The target is a metallopeptidase from Metallosphaera, possibly just one domain of the full protein. The site combines a helical surface with neighbouring loops and presents aromatic, aliphatic and charged side chains. The binder is a nanobody, numbered sequentially rather than by an antibody scheme. All structures and binding effects here come from computation, not measurement.

Target sequence: MKFSLADDVRNIASMINNKLQMGVDLDKVVFIRSYGSKTKAYARTFSLPSQWRYVLETNTLYIVEVISERYDSLSCQDKAYVLTHELMHIPSNMSGGLRNHSYSGFSKLKHLLRKLEIPKEC

Starting nanobody: QVQLVESGGGLVQAGGSLRLSCAASGSDVNFFDVGWYRQAPGKQREVVATSRLFEPTYYADSVKGRFTISRDNDKNTVDLQMNNLKPEDTADYYCRAERVISGGPDDDYWGQGTQVTVSS

Structure prediction before any mutation:
Amino acid sequence: MKFSLADDVRNIASMINNKLQMGVDLDKVVFIRSYGSKTKAYARTFSLPSQWRYVLETNTLYIVEVISERYDSLSCQDKAYVLTHELMHIPSNMSGGLRNHSYSGFSKLKHLLRKLEIPKEC
Amino acid sequence: QVQLVESGGGLVQAGGSLRLSCAASGSDVNFFDVGWYRQAPGKQREVVATSRLFEPTYYADSVKGRFTISRDNDKNTVDLQMNNLKPEDTADYYCRAERVISGGPDDDYWGQGTQVTVSS
């Protein structure tokens, strides 16, 4: 499995975060792309445990990964859906935890994206 | 915690129809690829149809044109309409949900199954 930094993903995520006022501090989030993953997921969000942040001397709290084989061929609308969901795992207080899928915001995801009105550029 | 409950199975004569329903709780079906699988006695479990979020619906060749999978987001269900049933469709039918948005390797759920028997 290989990784690269995903500036295109960061750009879409930044637009979503701003337009939906999600409050994520993107300076503490790293966006990556993976190649050769066997997962069926389009994307994943990880919190970086404090022990790893200490050892690696990083201020990064979260990693958002897109899986190239599944994510890259998505339409701009579907990419926005995936990334909005991933950002929704990140609490606005940047606690280092992750919201689980019981958080009420996940049930409103379709409606939030319709209000976003489809990003024109990816 | 995600749970899947199948319903709608039963005994039907060849040429008949049944509608299976998979009710999901604990999460939204719009985060999953959701499929129907079947297992006849003594055979391996096989995919019948999969409703995929961002890709075309998949149907096994043996059921194309006869079976239709559909989602109902308001009811949080995924149904399988089975028409023109044949004795070889006799099997236990299982709903499977694979989380494809924010999924880890362990986000794979199965229902308990519902029996379909097609008499000749």

The starting design is the current lead at the outset. Its Phe31 in CDR1 and Phe54 in CDR2 rest against the target's helices, while CDR3 runs along the target loop containing Lys40 and Tyr42. Mutations always refer to the binder.

## Candidate 1

With Val29Ile + Asn30Gly + Ile101Thr, predicted binding weakens. Binder Ile101 lies against target Tyr81 and His85, whereas CDR1's Asn30 only grazes the target and Val29 makes no lasting contact. The variant has no reliable pose, but a smaller, polar threonine plausibly covers those rings less well.

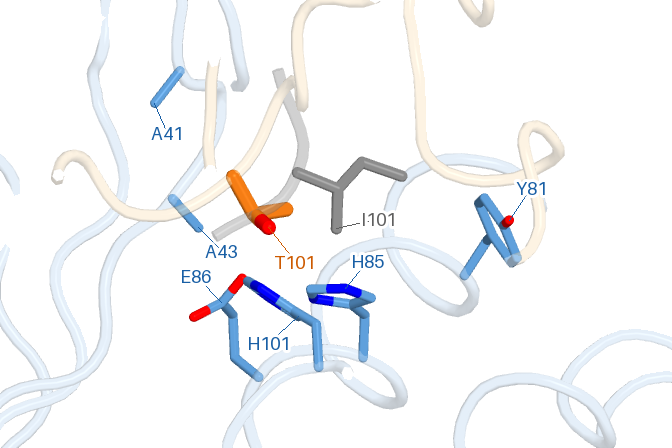
Ile101Thr near target Tyr81, His85 and Glu86, with the old side chain gray, the new one orange and target residues blue. These views use one predicted model apiece and draw its polar contacts as dashes; some don't hold up in repeat predictions, and the text doesn't count them.

## Candidate 2

The modelled interaction between the target and the Glu55Val + Glu98Tyr + Val100His variant suffers badly. In the current lead, Glu55 hydrogen-bonds to target Tyr42, Glu98 forms a salt bridge with target Lys40, and Val100 pairs backbone to backbone with Tyr42. No convincing pose emerges, perhaps because both acids go while bulkier rings crowd this loop.

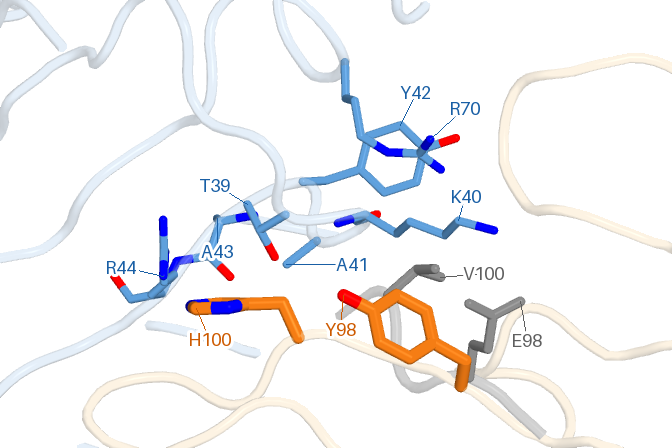
Val100His and Glu98Tyr laid onto the earlier design's pose, near target Lys40, Tyr42 and Arg70.

## Candidate 3

The binder is altered by Phe54Val + Glu98Arg + Arg99Phe, and its predicted grip loosens sharply. Phe54 normally fills a patch formed by target Tyr42, Leu74, Asp78, Tyr81 and Val82, which valine is probably too short to span. Arg98 would also bring positive charge toward target Lys40, and Phe99 cannot supply arginine's hydrogen bond to target His101. The variant's placement is too uncertain to confirm any of this.

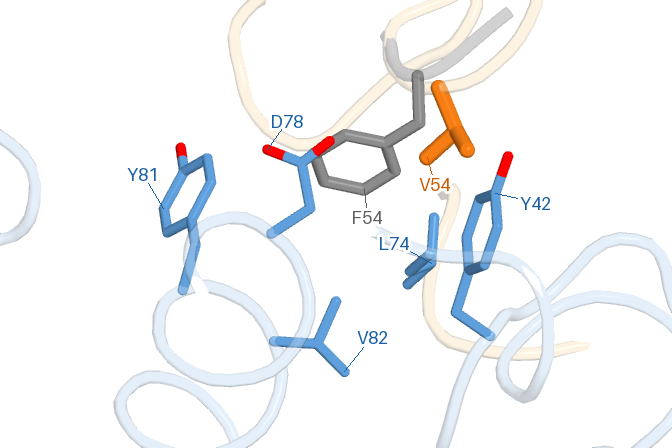
Phe54Val laid onto the earlier design's pose, among target Tyr42, Leu74, Asp78, Tyr81 and Val82.

## Candidate 4

If Arg96His + Arg99Pro + Ile101Leu is introduced, binding is predicted to improve, and this becomes the current lead. Arg96 sits close to target Lys40, so swapping it for a histidine with no stable contact may relieve repulsion. Pro99 gives up the hydrogen bond to target His101 but could stiffen CDR3, and Leu101 keeps contact with target His85. The gain comes even though binder Asp33 loses its salt bridge to target Arg70, and binder Ser102 its hydrogen bonds to target Ala43 and His85.

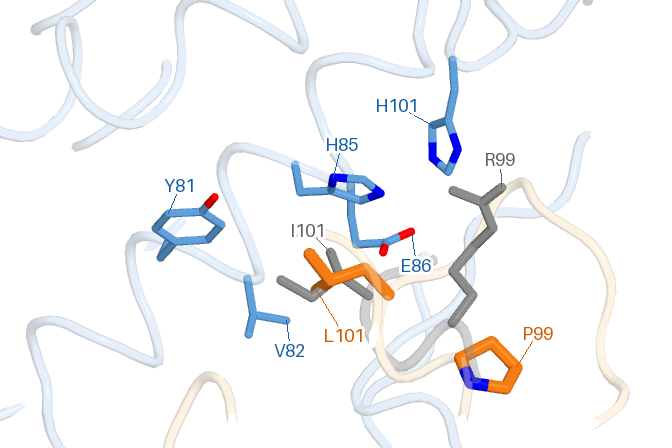
Ile101Leu and Arg99Pro near target Tyr81, Val82, His85 and His101.

## Candidate 5

With Ser27Gly + Glu98Gln + Pro105Ser, computed binding improves, making this the current lead. Positions 27 and 105 have no persistent target contact before or after. Gln98 lies against target Lys40 as Glu98 does in the preceding lead, where the salt bridge is already absent. Binder Phe31 newly reaches target Leu109, a hydrophobic contact that may contribute.

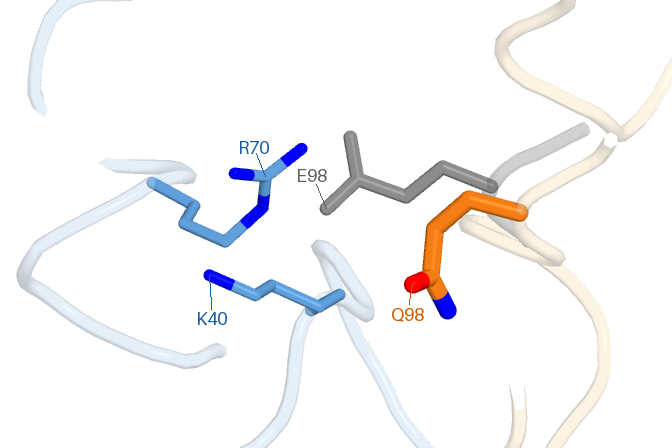
Glu98Gln with target Lys40 and Arg70.

## Candidate 6

The predicted interaction between the target and the Phe54Leu + Pro99Leu + Val100Pro variant suffers heavily, and no dependable pose is found. Proline has no backbone NH, so at position 100 it could disrupt the pairing with target Tyr42. Leu54 also removes the ring from the helical patch, while Leu99 replaces a proline that only brushes target Lys40.

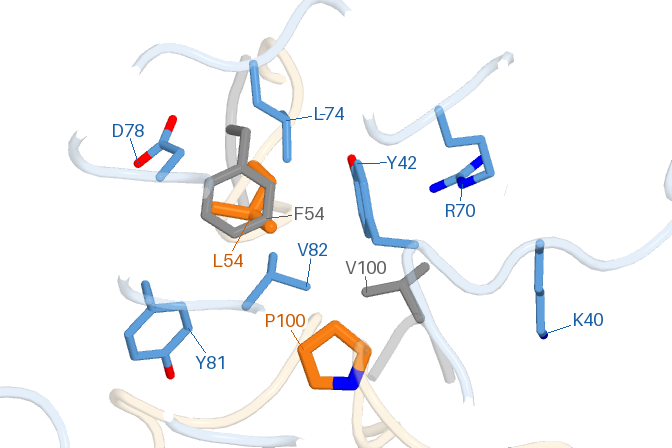
Phe54Leu and Val100Pro near target Tyr42, Leu74, Tyr81 and Val82.

## Candidate 7

Altering the binder by Arg52Lys + Gln98Glu + Leu101Ile greatly loosens its modelled grip. Glu98 makes a salt bridge with target Lys40, and binder Ile101 and Gly103 gain backbone hydrogen bonds to target Ala43. However, Ile101 keeps only target Tyr81 and His85, losing leucine's contacts with Tyr42 and Val82. Isoleucine branches closer to the backbone and may fit less well. Position 52 stays off the target.

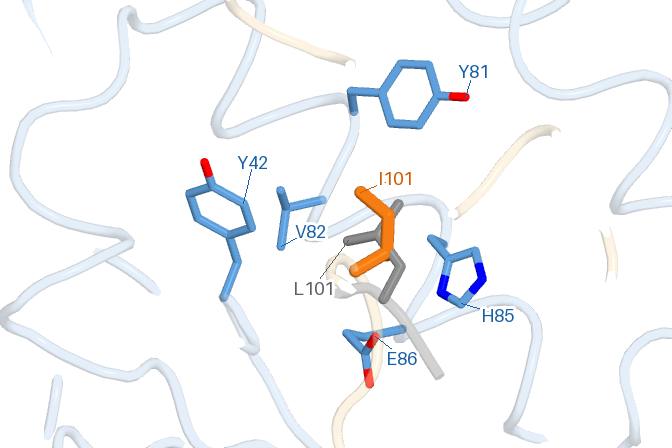
Leu101Ile near target Tyr42, Tyr81, Val82 and His85.

## Candidate 8

If Val29Ile + Arg52Asn + Thr57Pro is introduced, binding is expected to improve, and this takes over as the current lead. None of these positions touches the target consistently, before or after, so contacts do not explain the gain. An effect on the shape of CDR1 or CDR2 is possible.

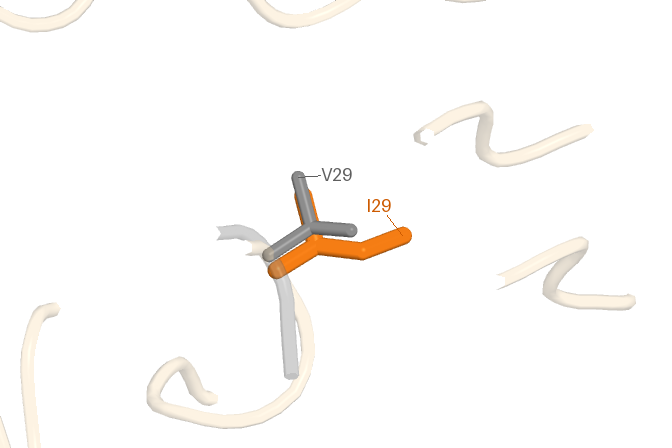
Val29Ile, with no target residue close enough to be drawn.

## Candidate 9

With Phe54Tyr + Gln98Tyr + Asp106Gln, predicted binding weakens greatly. In the current lead, CDR3's Asp106 rests on target Thr39 and hydrogen-bonds to it, and a longer glutamine may not reproduce that geometry. Tyr54 adds a hydroxyl in a largely hydrophobic patch, and Tyr98 adds bulk by target Lys40. Without a trustworthy pose, these remain guesses.

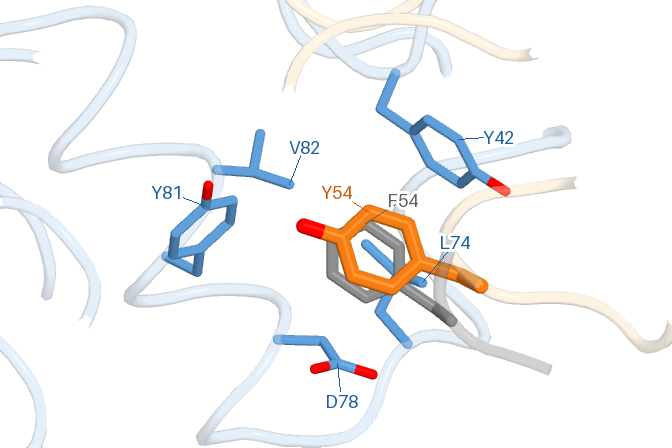
Phe54Tyr among target Tyr42, Leu74, Asp78, Tyr81 and Val82.

## Candidate 10

The computed interaction between the target and the Pro99Asp + Leu101Ile + Ser102Ala variant suffers severely. Binder Leu101 covers target Tyr81, Val82 and His85, with backbone hydrogen bonds to target His85 and His101. Isoleucine retains only the His85 interactions, again suggesting a poorer fit. Asp99 and Ala102 make only glancing contacts, like the residues they replace, although losing proline may relax the loop.

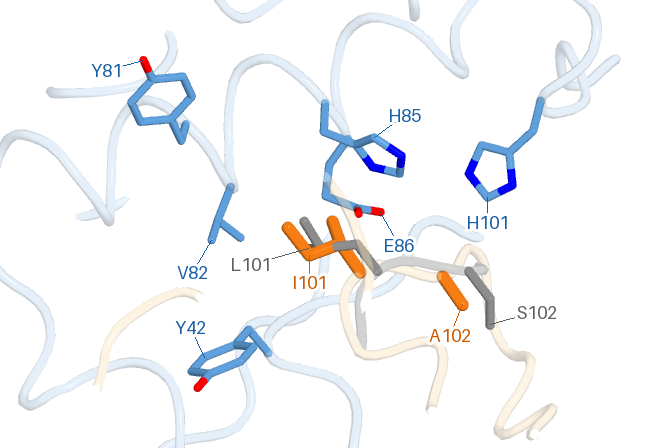
Leu101Ile and Ser102Ala near target Tyr81, Val82, His85 and His101.

## Candidate 11

The binder is altered by Asp33Gln + Val100Ser + Leu101Pro, which leaves its predicted grip far looser and its position unresolved. Binder Asp33 has its salt bridge to target Arg70 back in the current lead, and neutral glutamine cannot replace that. Ser100 offers target Tyr42 less nonpolar surface, while Pro101 loses both leucine's reach and a backbone NH.

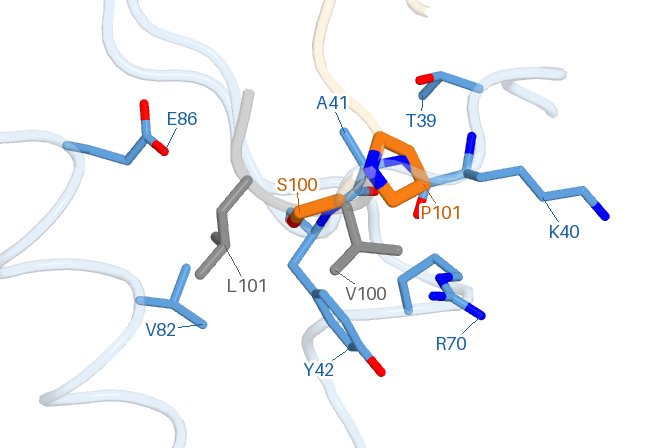
Leu101Pro and Val100Ser laid onto the earlier design's pose, near target Tyr42, Val82 and Glu86.

## Candidate 12

If Phe31Leu + Phe54Ile + Asp106Asn is introduced, binding is predicted to weaken drastically. Binder Phe31 nestles against target His85, His101, Phe106 and Leu109, a ring-rich surface well suited to an aromatic partner. No firm pose results, which suggests that aliphatic residues cannot stand in for both phenylalanines at once. Asn106 also removes the charge beside target Thr39.

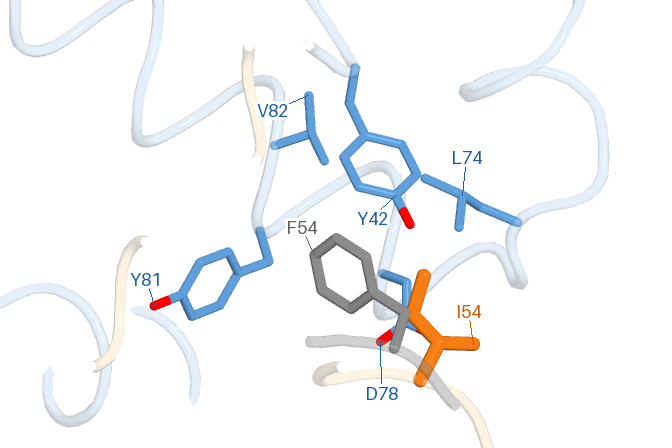
Phe54Ile laid onto the earlier design's pose, among target Tyr42, Leu74, Tyr81 and Val82.

## Candidate 13

With Phe54Leu + Val100Phe + Leu101Phe, modelled binding weakens markedly, and the binder cannot be placed with confidence. Moving aromatic bulk from CDR2 to CDR3 may underfill the patch by target Leu74 while crowding target Tyr42 and His85, where valine and leucine already fit.

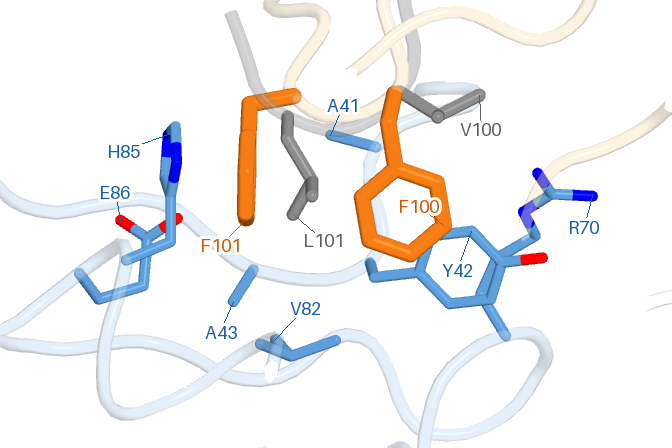
Leu101Phe and Val100Phe laid onto the earlier design's pose, near target Tyr42, Val82 and His85.

## Candidate 14

The predicted interaction between the target and the Phe31Tyr + Leu53Lys + Leu101Phe variant suffers greatly. Tyr31 and Phe101 enlarge side chains that both touch target His85, so crowding is plausible. Lys53 puts a charge where leucine skims target Tyr81. There is no credible pose to separate these effects.

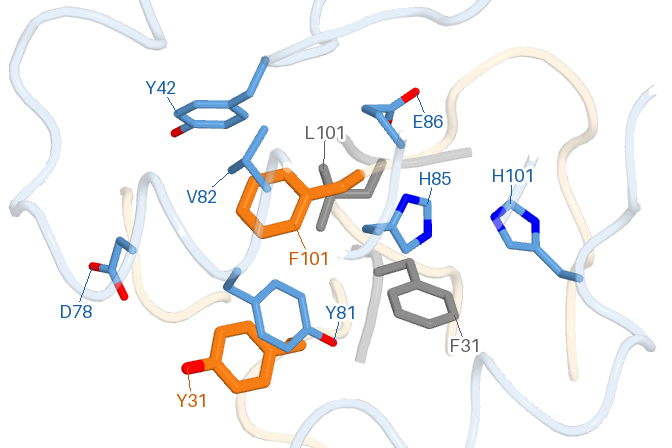
Leu101Phe and Phe31Tyr near target Tyr81, Val82, His85 and His101.

## Candidate 15

Altering the binder by Phe54Leu + Leu101Phe + Asp106Pro loosens its computed grip by a wide margin. Leu54 gains a backbone hydrogen bond to target Tyr42 but no longer reaches Tyr81 or Val82. Phe101 touches target Val82 and His85, yet loses Tyr81 and leucine's backbone hydrogen bonds. Pro106 lets go of target Thr39. The pattern suggests that shape matters as well as hydrophobicity.

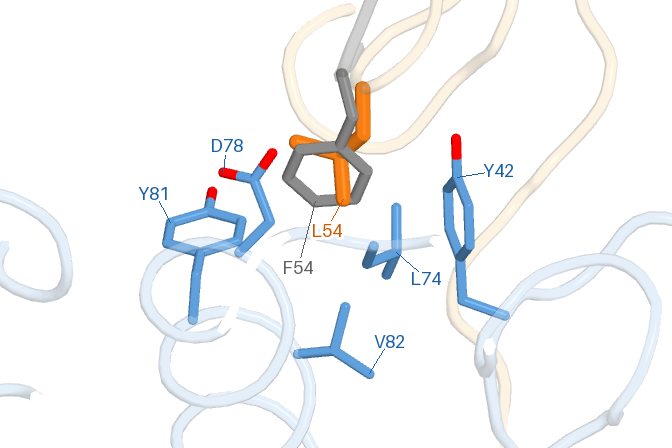
Phe54Leu among target Tyr42, Leu74, Asp78, Tyr81 and Val82.

## Candidate 16

If Phe31Val + Gln98Asp + Ser102Phe is introduced, binding is expected to weaken sharply, with no well-defined pose. Valine probably cannot cover target His85, Phe106 and Leu109 as Phe31 does. Asp98 shortens the side chain lying against target Lys40, and Phe102 adds a large ring where serine hardly meets target His101.

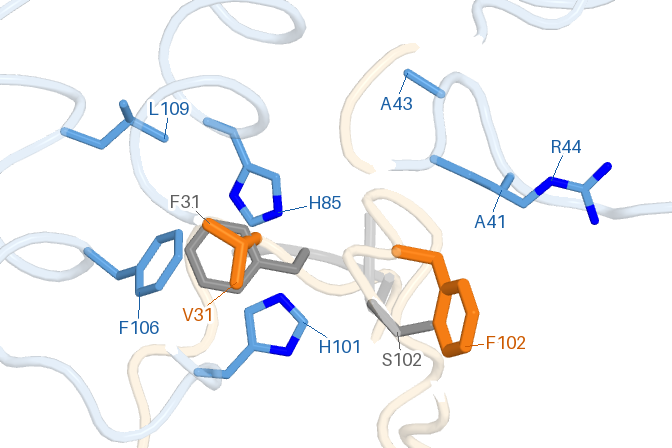
Phe31Val and Ser102Phe near target Ala43, His85, Phe106 and Leu109.

## Candidate 17

With Asp33Ser + Leu53Glu + Phe54Leu, predicted binding is much weaker. Binder Glu53 gains a salt bridge to target Lys110, and binder Glu55 engages target Arg70 and Tyr42. But Ser33 loses Arg70, Leu54 keeps only target Tyr42 and Asp78, and binder Asp106 no longer rests on target Thr39. The new polar contacts apparently cannot make up for these losses.

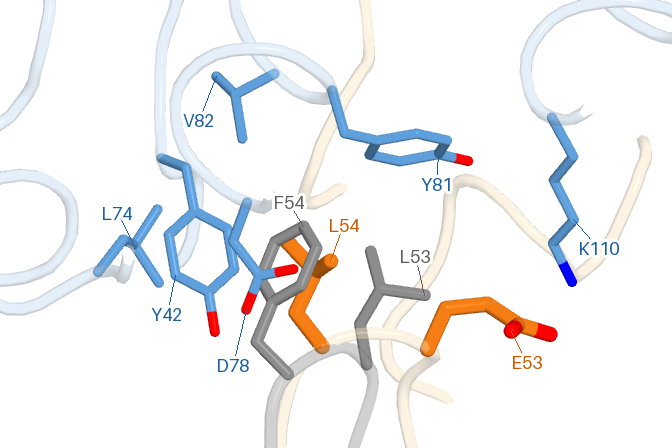
Phe54Leu and Leu53Glu near target Tyr42, Asp78, Tyr81 and Lys110.

## Candidate 18

The modelled interaction between the target and the Gly27Ser + Asp28Pro + Gln98Glu variant suffers badly. Binder Ser27 and Pro28 newly engage target His101, Phe31 gains target Tyr81, and Glu98 forms a salt bridge with target Lys40. Binder Asp106 loses its packing against target Thr39, but the contacts hardly explain so large a drop.

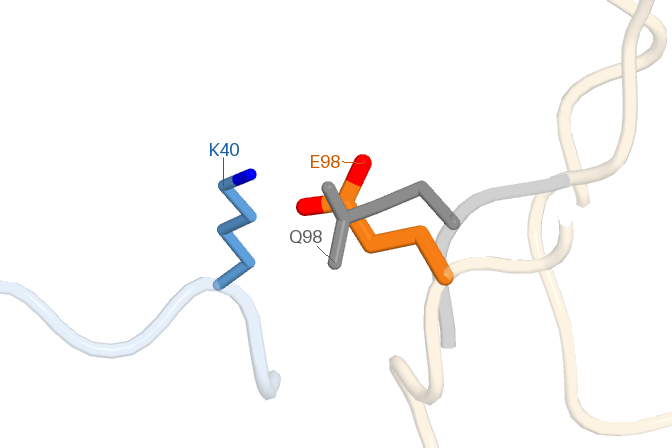
Gln98Glu beside target Lys40.

## The overall best and what the target favors

Candidate 8 is the best design, with far better predicted binding than the start and a moderately confident interface. It carries Ser27Gly + Val29Ile + Arg52Asn + Thr57Pro + Arg96His + Glu98Gln + Arg99Pro + Ile101Leu + Pro105Ser.

Final sequence: QVQLVESGGGLVQAGGSLRLSCAASGGDINFFDVGWYRQAPGKQREVVATSNLFEPPYYADSVKGRFTISRDNDKNTVDLQMNNLKPEDTADYYCHAQPVLSGGSDDDYWGQGTQVTVSS

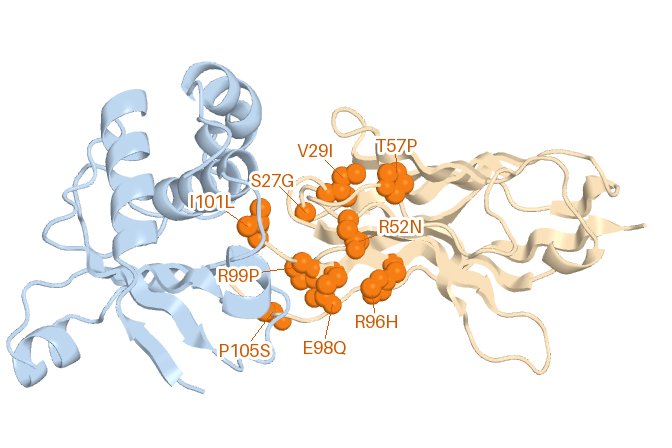
The final complex, target pale blue and binder pale orange, with side chains that differ from the start as orange spheres.

No mutation is tested alone, so the preferences for individual positions are inferences. The predictions favor phenylalanine at binder position 54, spanning target Tyr42, Leu74, Asp78, Tyr81 and Val82, and at position 31, against target His85, His101, Phe106 and Leu109. In CDR3 they favor a compact valine at 100, with its backbone free to pair with target Tyr42, and leucine at 101, reaching target Tyr81, Val82 and His85.

Around that core, the favored binder residues are Asp33 facing target Arg70, Asp106 at target Thr39, and neutral Gln98 against target Lys40, with His96 and Pro99 replacing arginines nearby.

The predictions argue against replacing either phenylalanine, even with tyrosine, and against rings, proline or small polar residues at 100 and 101. They also discourage chasing salt bridges for their own sake, since every candidate that gains one through Glu98 or Glu53 fares far worse overall.